# Mutating a minibinder against bacterial 2-hydroxy-3-oxopropionate reductase

The target is bacterial 2-hydroxy-3-oxopropionate reductase: MEKKLGFIGLGIMGRPMVRNLLAAGYQVHVYSIQASEIQDVVKDGAIAETDAQSVVAMADITITMVPDTPQVQAVITSVLPVLKQGKIIVDMSTISALSTKELAAKVKETGALMLDAPVSGGDKGAIAGTLSIMVGGEKAAFETCLPVFNVLGKRVTHVGGSSMGQVVKSCNQVLAASTVLALGEALVLGTKAGADPAKIMEVMSAGYARCGAIEIRGANILQGDFAPGFKSKLQYKDLRLAMELSRGIDAPMPVASIVHEFYKTCMAKGLGEEDHTNVIRLIEEMADVEVRVGTGK

Starting binder: SEQSLAVVLELLQILLDFLNNDDYGFSPADALQDAQENGVDSDDDDGGGDDDYDDYSDAEIAMWLYDMFMQALKVYLAEQ

Here is the predicted structure of the unmutated complex.
């Protein structure tokens, strides 16, 4: 028996996710603030609704995919009056883990259940249906939503109770961002000492120091190509969420705190629209060297 | 209804908290300039494909929260 789906938030991630759900045969009721976003998916068979409450009223499972904590808070708050036993809210946004815990409790008071299921894989993963999905919440709700997650993602992991999806996403971003900054220092050190940055990268990629940043962005860094991928302002947002969690549970994070200041510096210098690896440019500036190849230097 | 009014008041509080919260990096001056120039700062640059979520400016987020608040207010007023 196919569940009826709701989907709130039709941005660059939400629209391809809706298309994949429609292609899998789901009935999908949609809402977004911008009418053009709604019409874009209606031509593929989505059913437009006039507000978030109408989406939830028609759906068994409603997905939210919106930019940040305040919008998830606003959407959930607006639909509390129509939530009841049998409804499941699945927030796939990346937001505050502390706020998620509070929202899940409010949803539970209505008799409904909430899952937090942030993703990795970007808009390419959303289009391909290959997202990595980290799910927090009750196991029974997770199992009910698993067929939906399998349409949207390639790796679906139930990581614990409510808010644990957001917690694990924050853990991932702390490590990913810290790795990029450390990579920047390593490349700058060797380049300043006279080593060829391409050879440094080659050696690191073949051994224990290998990492996703080298694998995915290494060539771009060496070419000085900081056109985005994943923007610095979004990495700054993810570190803000991790710092918020750190503060709320007294989990000291001295390395991540320094990394966060470097991304804050990117924001202050107007570099937020560039790829998140552009934090390396700050290390280059500090050392008066560039880790580039093919420039004749 | 009491429930509809409670929703309106909570959405207003969420909007006000966003506008006053330094942690989000919101700048009312920058938001106003962006709105005057092109409505919202919605550069739909797909960025080469590794984004985990949508790329919205602080001005766009503020307008989203305002629109949600206004929709709830309209519902409440229609009940009167």
């Amino acid at each position: 028996m196919e569940k009826k789906l709701g989907f709130i938030g039709l941005g660059i991630m939400g629209r391809p996710m809706v298309r994949n759900l429609l292609a899998a045969g789901y009935q999908v009721h949609v809402y977004s603030i911008q009418a053009s976003e709604i019409q874009d998916v209606v031509k593929d068979g989505a059913i437009a609704e006039t507000d978030a409450q109408s989406v939830v009223a028609m759906a068994d499972i409603t997905i939210t995919m919106v930019p940040d904590t305040p919008q998830v808070q606003a959407v959930i708050t607006s639909v509390l009056p129509v939530l009841k036993q049998g409804k499941i809210i699945v927030d796939m946004s990346t937001i505050s883990a502390l706020s998620t815990k509070e929202l899940a409790a409010k949803v539970k008071e209505t008799g409904a259940l909430m899952l937090d299921a942030p993703v990795s894989g970007g808009d390419k993963g959303a289009i391909a249906g290959t997202l990595s999905i980290m799910v927090g919440g009750e196991k029974a709700a997770f199992e009910t939503c698993l067929p939906v997650f399998n349409v949207l993602g390639k790796r679906v992991t139930h990581v614990g109770g409510s808010s644990m999806g957001q917690v694990v996403k924050s853990c991932n971003q702390v490590l990913a961002a810290s790795t990029v900054l450390a990579l920047g220092e390593a490349l700058v050190l060797g380049t300043k000492a006279g080593a060829d940055p391409a050879k440094i990268m080659e050696v690191m990629s073949a051994g224990y120091a290998r990492c996703g940043a080298i694998e995915i962005r290494g060539a771009n860094i060496l070419q000085g190509d900081f056109a985005p991928g994943f923007k610095s302002k979004l990495q700054y947002k993810d570190l803000r969420l991790a710092m918020e969690l750190s503060r709320g549970i007294d989990a000291p994070m001295p390395v991540a705190s320094i990394v966060h200041e470097f991304y804050k510096t990117c924001m202050a210098k107007g570099l937020g629209e560039e790829d998140h690896t552009n934090v390396i440019r700050l290390i280059e500036e500090m050392a008066d060297v560039e880790v580039r190849v093919g420039t004749g230097k | 209804s009491e429930q509809s009014l409670a929703v309106v008041l909570e959405l207003l509080q969420i909007l006000l908290d966003f506008l006053n919260n330094d942690d989000y990096g919101f700048s009312p001056a920058d938001a106003l300039q962006d709105a005057q120039e092109n409505g919202v700062d919605s550069d739909d640059d797909d960025g080469g494909g590794d984004d985990d979520y949508d790329d919205y400016s602080d001005a766009e987020i503020a307008m989203w929260l305002y629109d949600m608040f206004m929709q709830a207010l309209k519902v409440y007023l229609a009940e009167q």

Every structure and effect here is a computational prediction, unconfirmed by experiment.

## Y56I

Y56I is predicted to boost binding and becomes the template, the best design so far. In the binder's loop, isoleucine keeps tyrosine's contact with target P67 but loses the hydrogen bond to target E37. Binder G49 and D50 gain backbone hydrogen bonds to target D123, so the benefit may come from the loop settling differently.

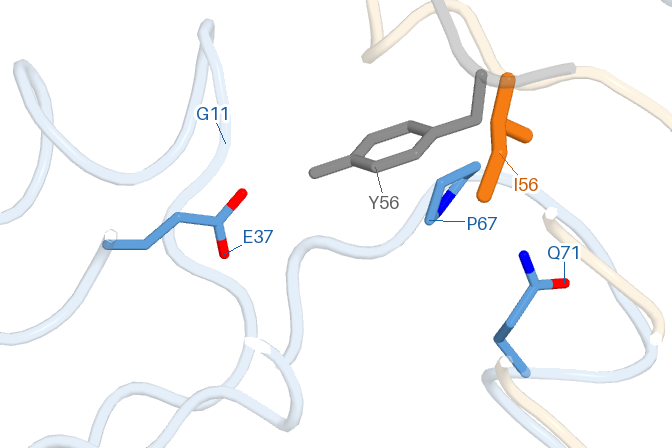
Y56I near target G11, E37, P67 and Q71, with the old side chain gray, the new one orange and target residues blue. Dashes in these pictures mark polar contacts in a single prediction; the text counts only contacts that most of the models share.

## L11A

With L11A, predicted binding is weaker. The helix 1 leucine rests against target A74 and T77, whereas alanine makes no lasting contact, probably because it is too short. L11 stays.

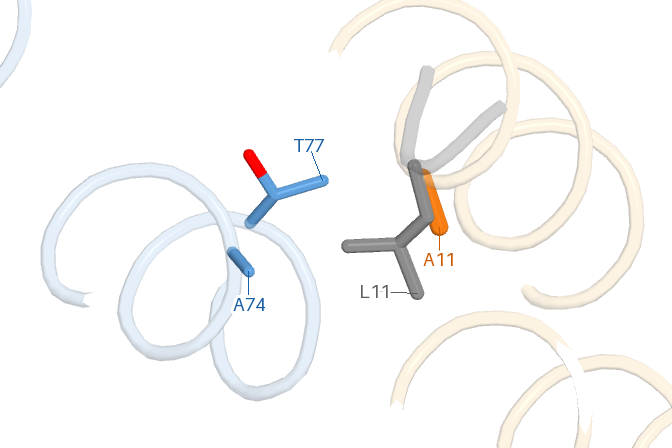
L11A beside target A74 and T77.

## F18M/D50E/D51W/D52L

F18M/D50E/D51W/D52L underperforms in silico and is dropped. M18 still meets target P70, but the pose shifts and all three mutated loop residues disengage. That removes backbone hydrogen bonds to target D123 and binder D52's salt bridge with target K169. These polar losses are a plausible cause, though no mutation is isolated.

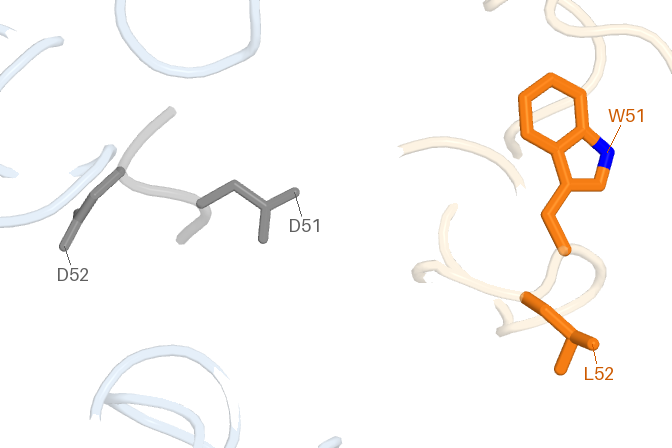
D51W and D52L, with the old binder laid onto the new pose.

## I56R

The calculation disfavors I56R, so isoleucine stays. Arginine retains the contact with target P67 and adds a salt bridge to target E37. However, binder D51, D54 and M68 lose contacts with target K231, I12 and I33, respectively, which may outweigh the new charge pair.

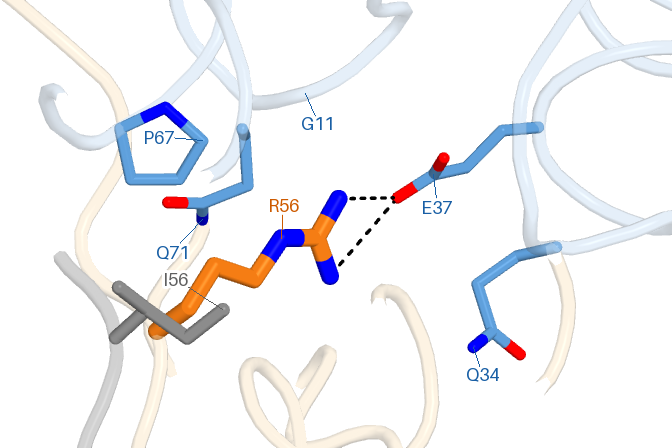
I56R among target G11, Q34, E37, P67 and Q71.

## V7A/G48S/D50H/I56V

V7A/G48S/D50H/I56V is less likely to bind, by the model, and is discarded. In a shifted pose, A7 only grazes target P81, and H50 lacks the former backbone hydrogen bond to target D123. S48 meets target G229 and V56 still touches target P67, apparently without making up the difference.

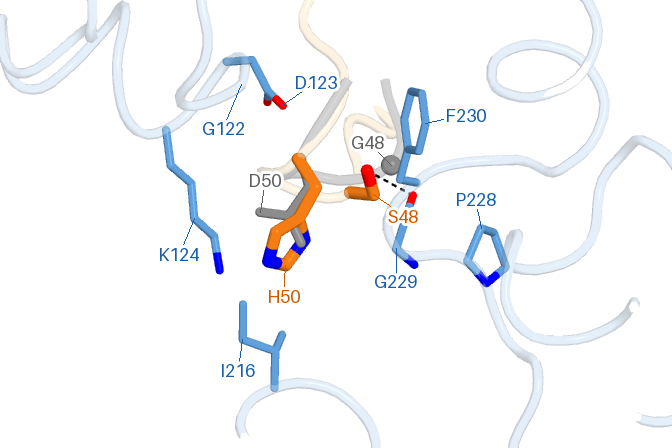
D50H and G48S near target D123, G229 and F230.

## I61A

Predicted binding is stronger with I61A, which joins the template. In helix 3, isoleucine leans on target Q71, while alanine makes a backbone hydrogen bond to it. The smaller side chain may let the helices seat better, since binder V7, L11 and E60 gain contacts with target T77, S78 and I33, respectively.

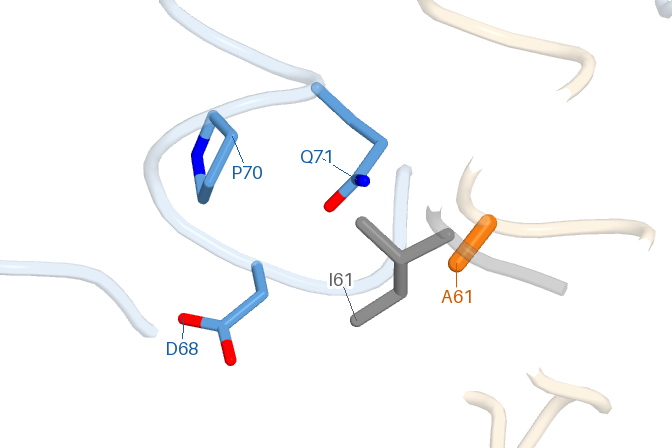
I61A beside target D68, P70 and Q71.

## V7I

V7I leaves predicted binding about the same, so the template keeps valine. Both side chains lie against target T77 and P81, and the extra carbon finds no new partner here.

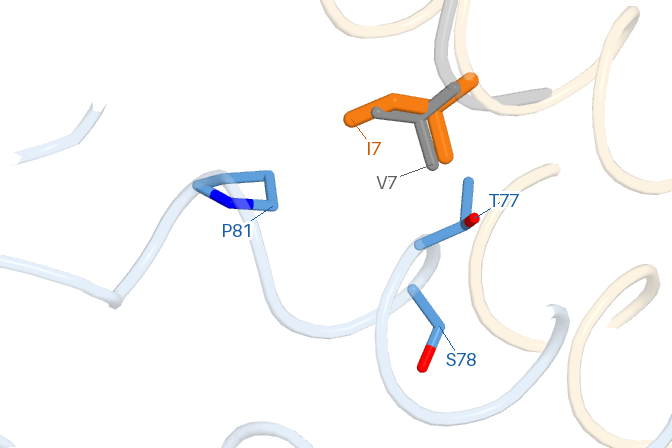
V7I facing target T77, S78 and P81.

## D23E/Q33L/A61P/L65P

D23E/Q33L/A61P/L65P is predicted to diminish binding sharply and is rejected. The pose moves, E23 loses the backbone hydrogen bond to target R240, and position 65 trades target P70 and Q71 for A74. Binder position 33 stays off the interface. Proline lacks the amide hydrogen a helix needs, so the prolines in helix 3 are likely culprits, though neither is tested alone.

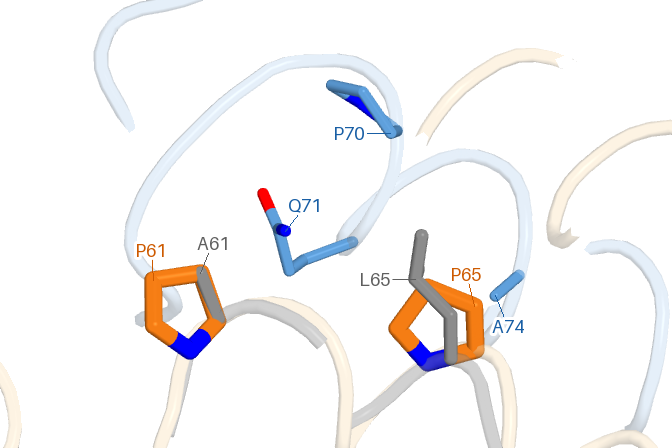
L65P and A61P near target P70, Q71 and A74.

## L65V

L65V is roughly neutral in silico, and the template stands. Valine covers target P70 and Q71 as leucine does. Other changes seem to cancel: binder W64 gains contact with target Y31, for instance, while binder I14 leaves target P70.

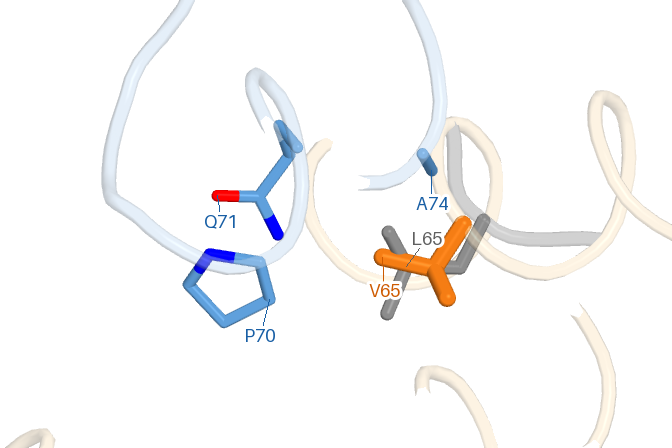
L65V beside target P70, Q71 and A74.

## V7I/N21S/I56Y/L65V

The mutant V7I/N21S/I56Y/L65V outperforms the template in silico and replaces it. I7 now reaches target L80 as well as T77 and P81, and binder W64 adds target Y31. The restored Y56 and V65 keep their predecessors' partners, and position 21 remains out of steady contact.

V7I and L65V are each neutral alone, and isoleucine beats tyrosine at 56 in the starting design. The gain therefore may depend on the combination and cannot be assigned to one mutation.

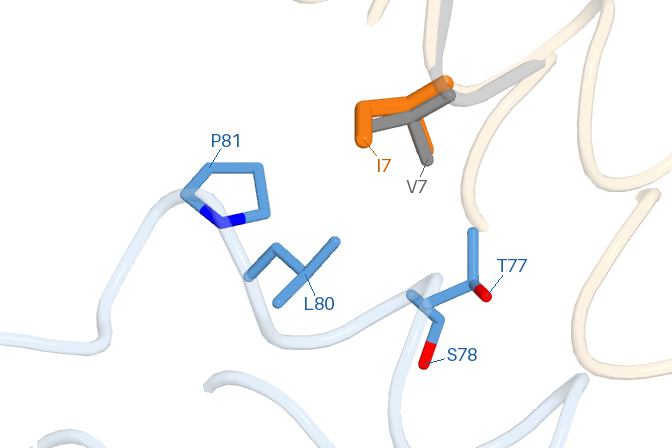
V7I against target T77, S78, L80 and P81.

## D51E

D51E makes little difference to predicted binding and is not kept. In this template, binder D51 only brushes target G121, G122 and F230, so little seems lost when glutamate drifts clear.

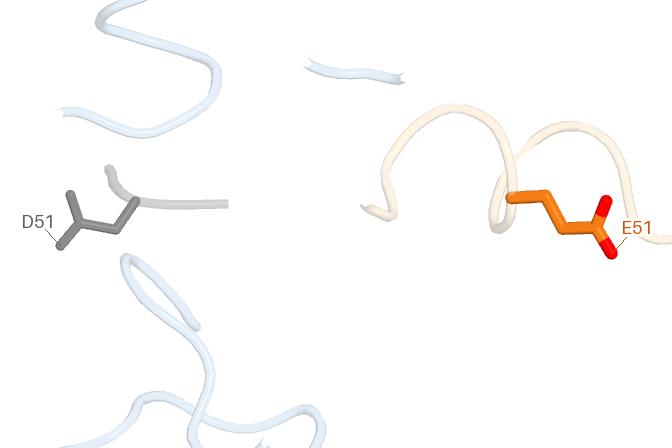
D51E, with the old binder overlaid on the new pose.

## I7M/D46F/Y53R/Q71F

The calculation rates I7M/D46F/Y53R/Q71F about level with the template, which stays. M7 touches target S78 and P81, and position 46 remains unengaged. Binder F71 loses the hydrogen bond to target Y31 but lies against target D51 and Q53. R53 gives up tyrosine's contacts with target M13, T94, F230 and D238. The contacts do not explain why this costs so little.

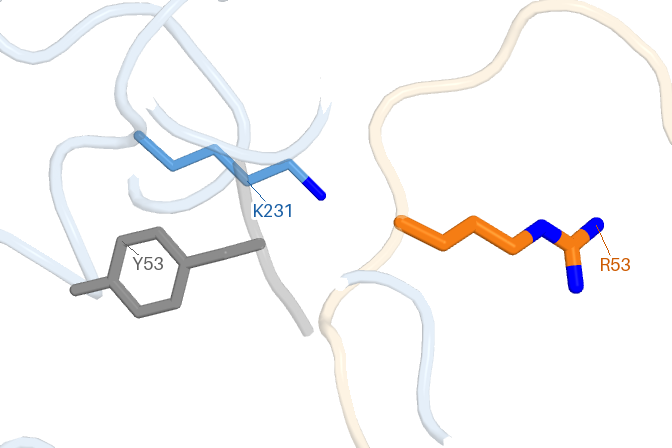
Y53R near target K231, with the old binder superimposed on the new pose.

## I7V/E10W/Y24D/D50S

For I7V/E10W/Y24D/D50S, predicted binding is weaker, and the template is unchanged. V7 no longer reaches target L80. W10 does, but cannot form glutamate's salt bridge with target K106. D24 hydrogen-bonds to target Y236, abandoning tyrosine's contacts with target D68, P70 and R240, while position 50 stays marginal. Losing the charge pair or the aromatic ring could account for the decline.

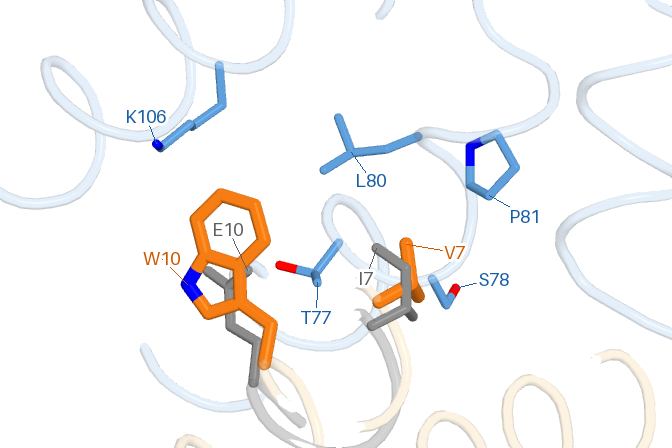
I7V and E10W with target T77, S78, L80, P81 and K106.

## Q3N

Q3N is about as likely to bind as the template, by the model, and is not adopted. The shorter amide loses touch with target P81, suggesting that this contact near the binder's N terminus matters little.

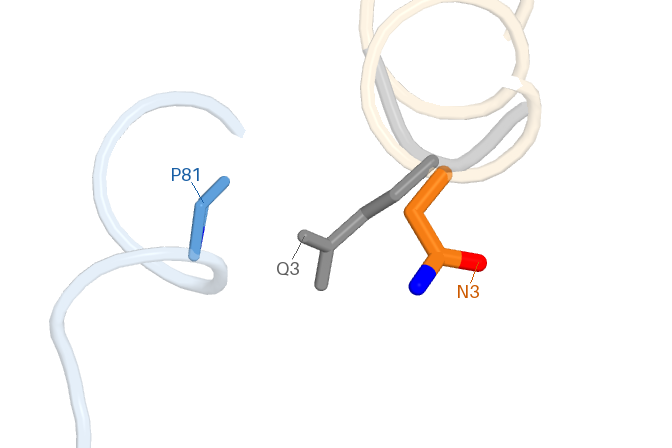
Q3N near target P81.

## F18W

F18W is disfavored by the calculation, so phenylalanine stays. Either ring sits against target P70, but with tryptophan, binder I14 loses target A74. The larger ring may disturb the fit of the neighboring helical turn.

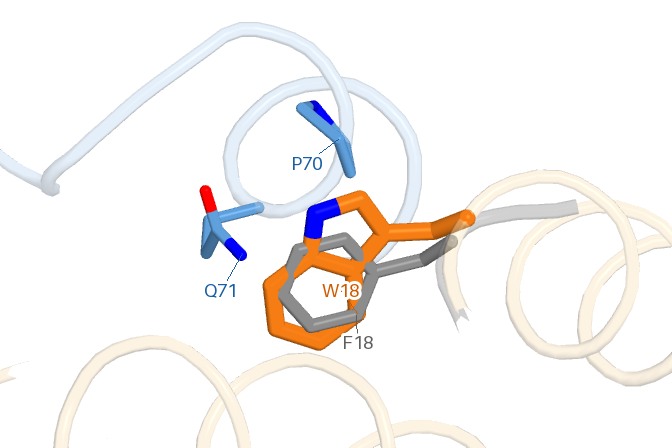
F18W beside target P70 and Q71.

## What the target wants from a binder

The best design overall is V7I/N21S/I61A/L65V, with far stronger predicted binding than the start: SEQSLAIVLELLQILLDFLNSDDYGFSPADALQDAQENGVDSDDDDGGGDDDYDDYSDAEAAMWVYDMFMQALKVYLAEQ

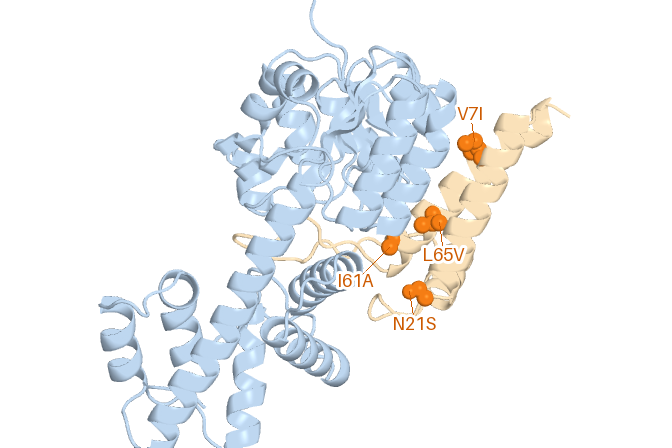
The final complex, with the target pale blue, the binder pale orange and side chains that differ from the start as orange spheres.

The predictions favor a hydrophobic face on binder helix 1 along target P70 to P81: isoleucine or valine at 7, leucine at 11 and phenylalanine at 18, with E10 alongside to pair with target K106. On helix 3, they favor a small alanine at 61 near target Q71 and accept valine or leucine at 65. Binder W64, never mutated, is modelled nestling among target I8, Y31, I33, V66 and V75.

In the binder's loops, the favored designs keep Y24 against target P70 and R240, tyrosine or isoleucine at 56 against target P67, and an acidic stretch where D55 pairs with target K231 and K233. Binder positions 3 and 51 tolerate conservative changes.

The calculation argues against alanine at 11, tryptophan at 18 and arginine at 56. Less certainly, since the evidence comes from combined mutations, it also disfavors prolines in helix 3, bulky hydrophobic residues at 51 and 52, and replacing E10 and Y24.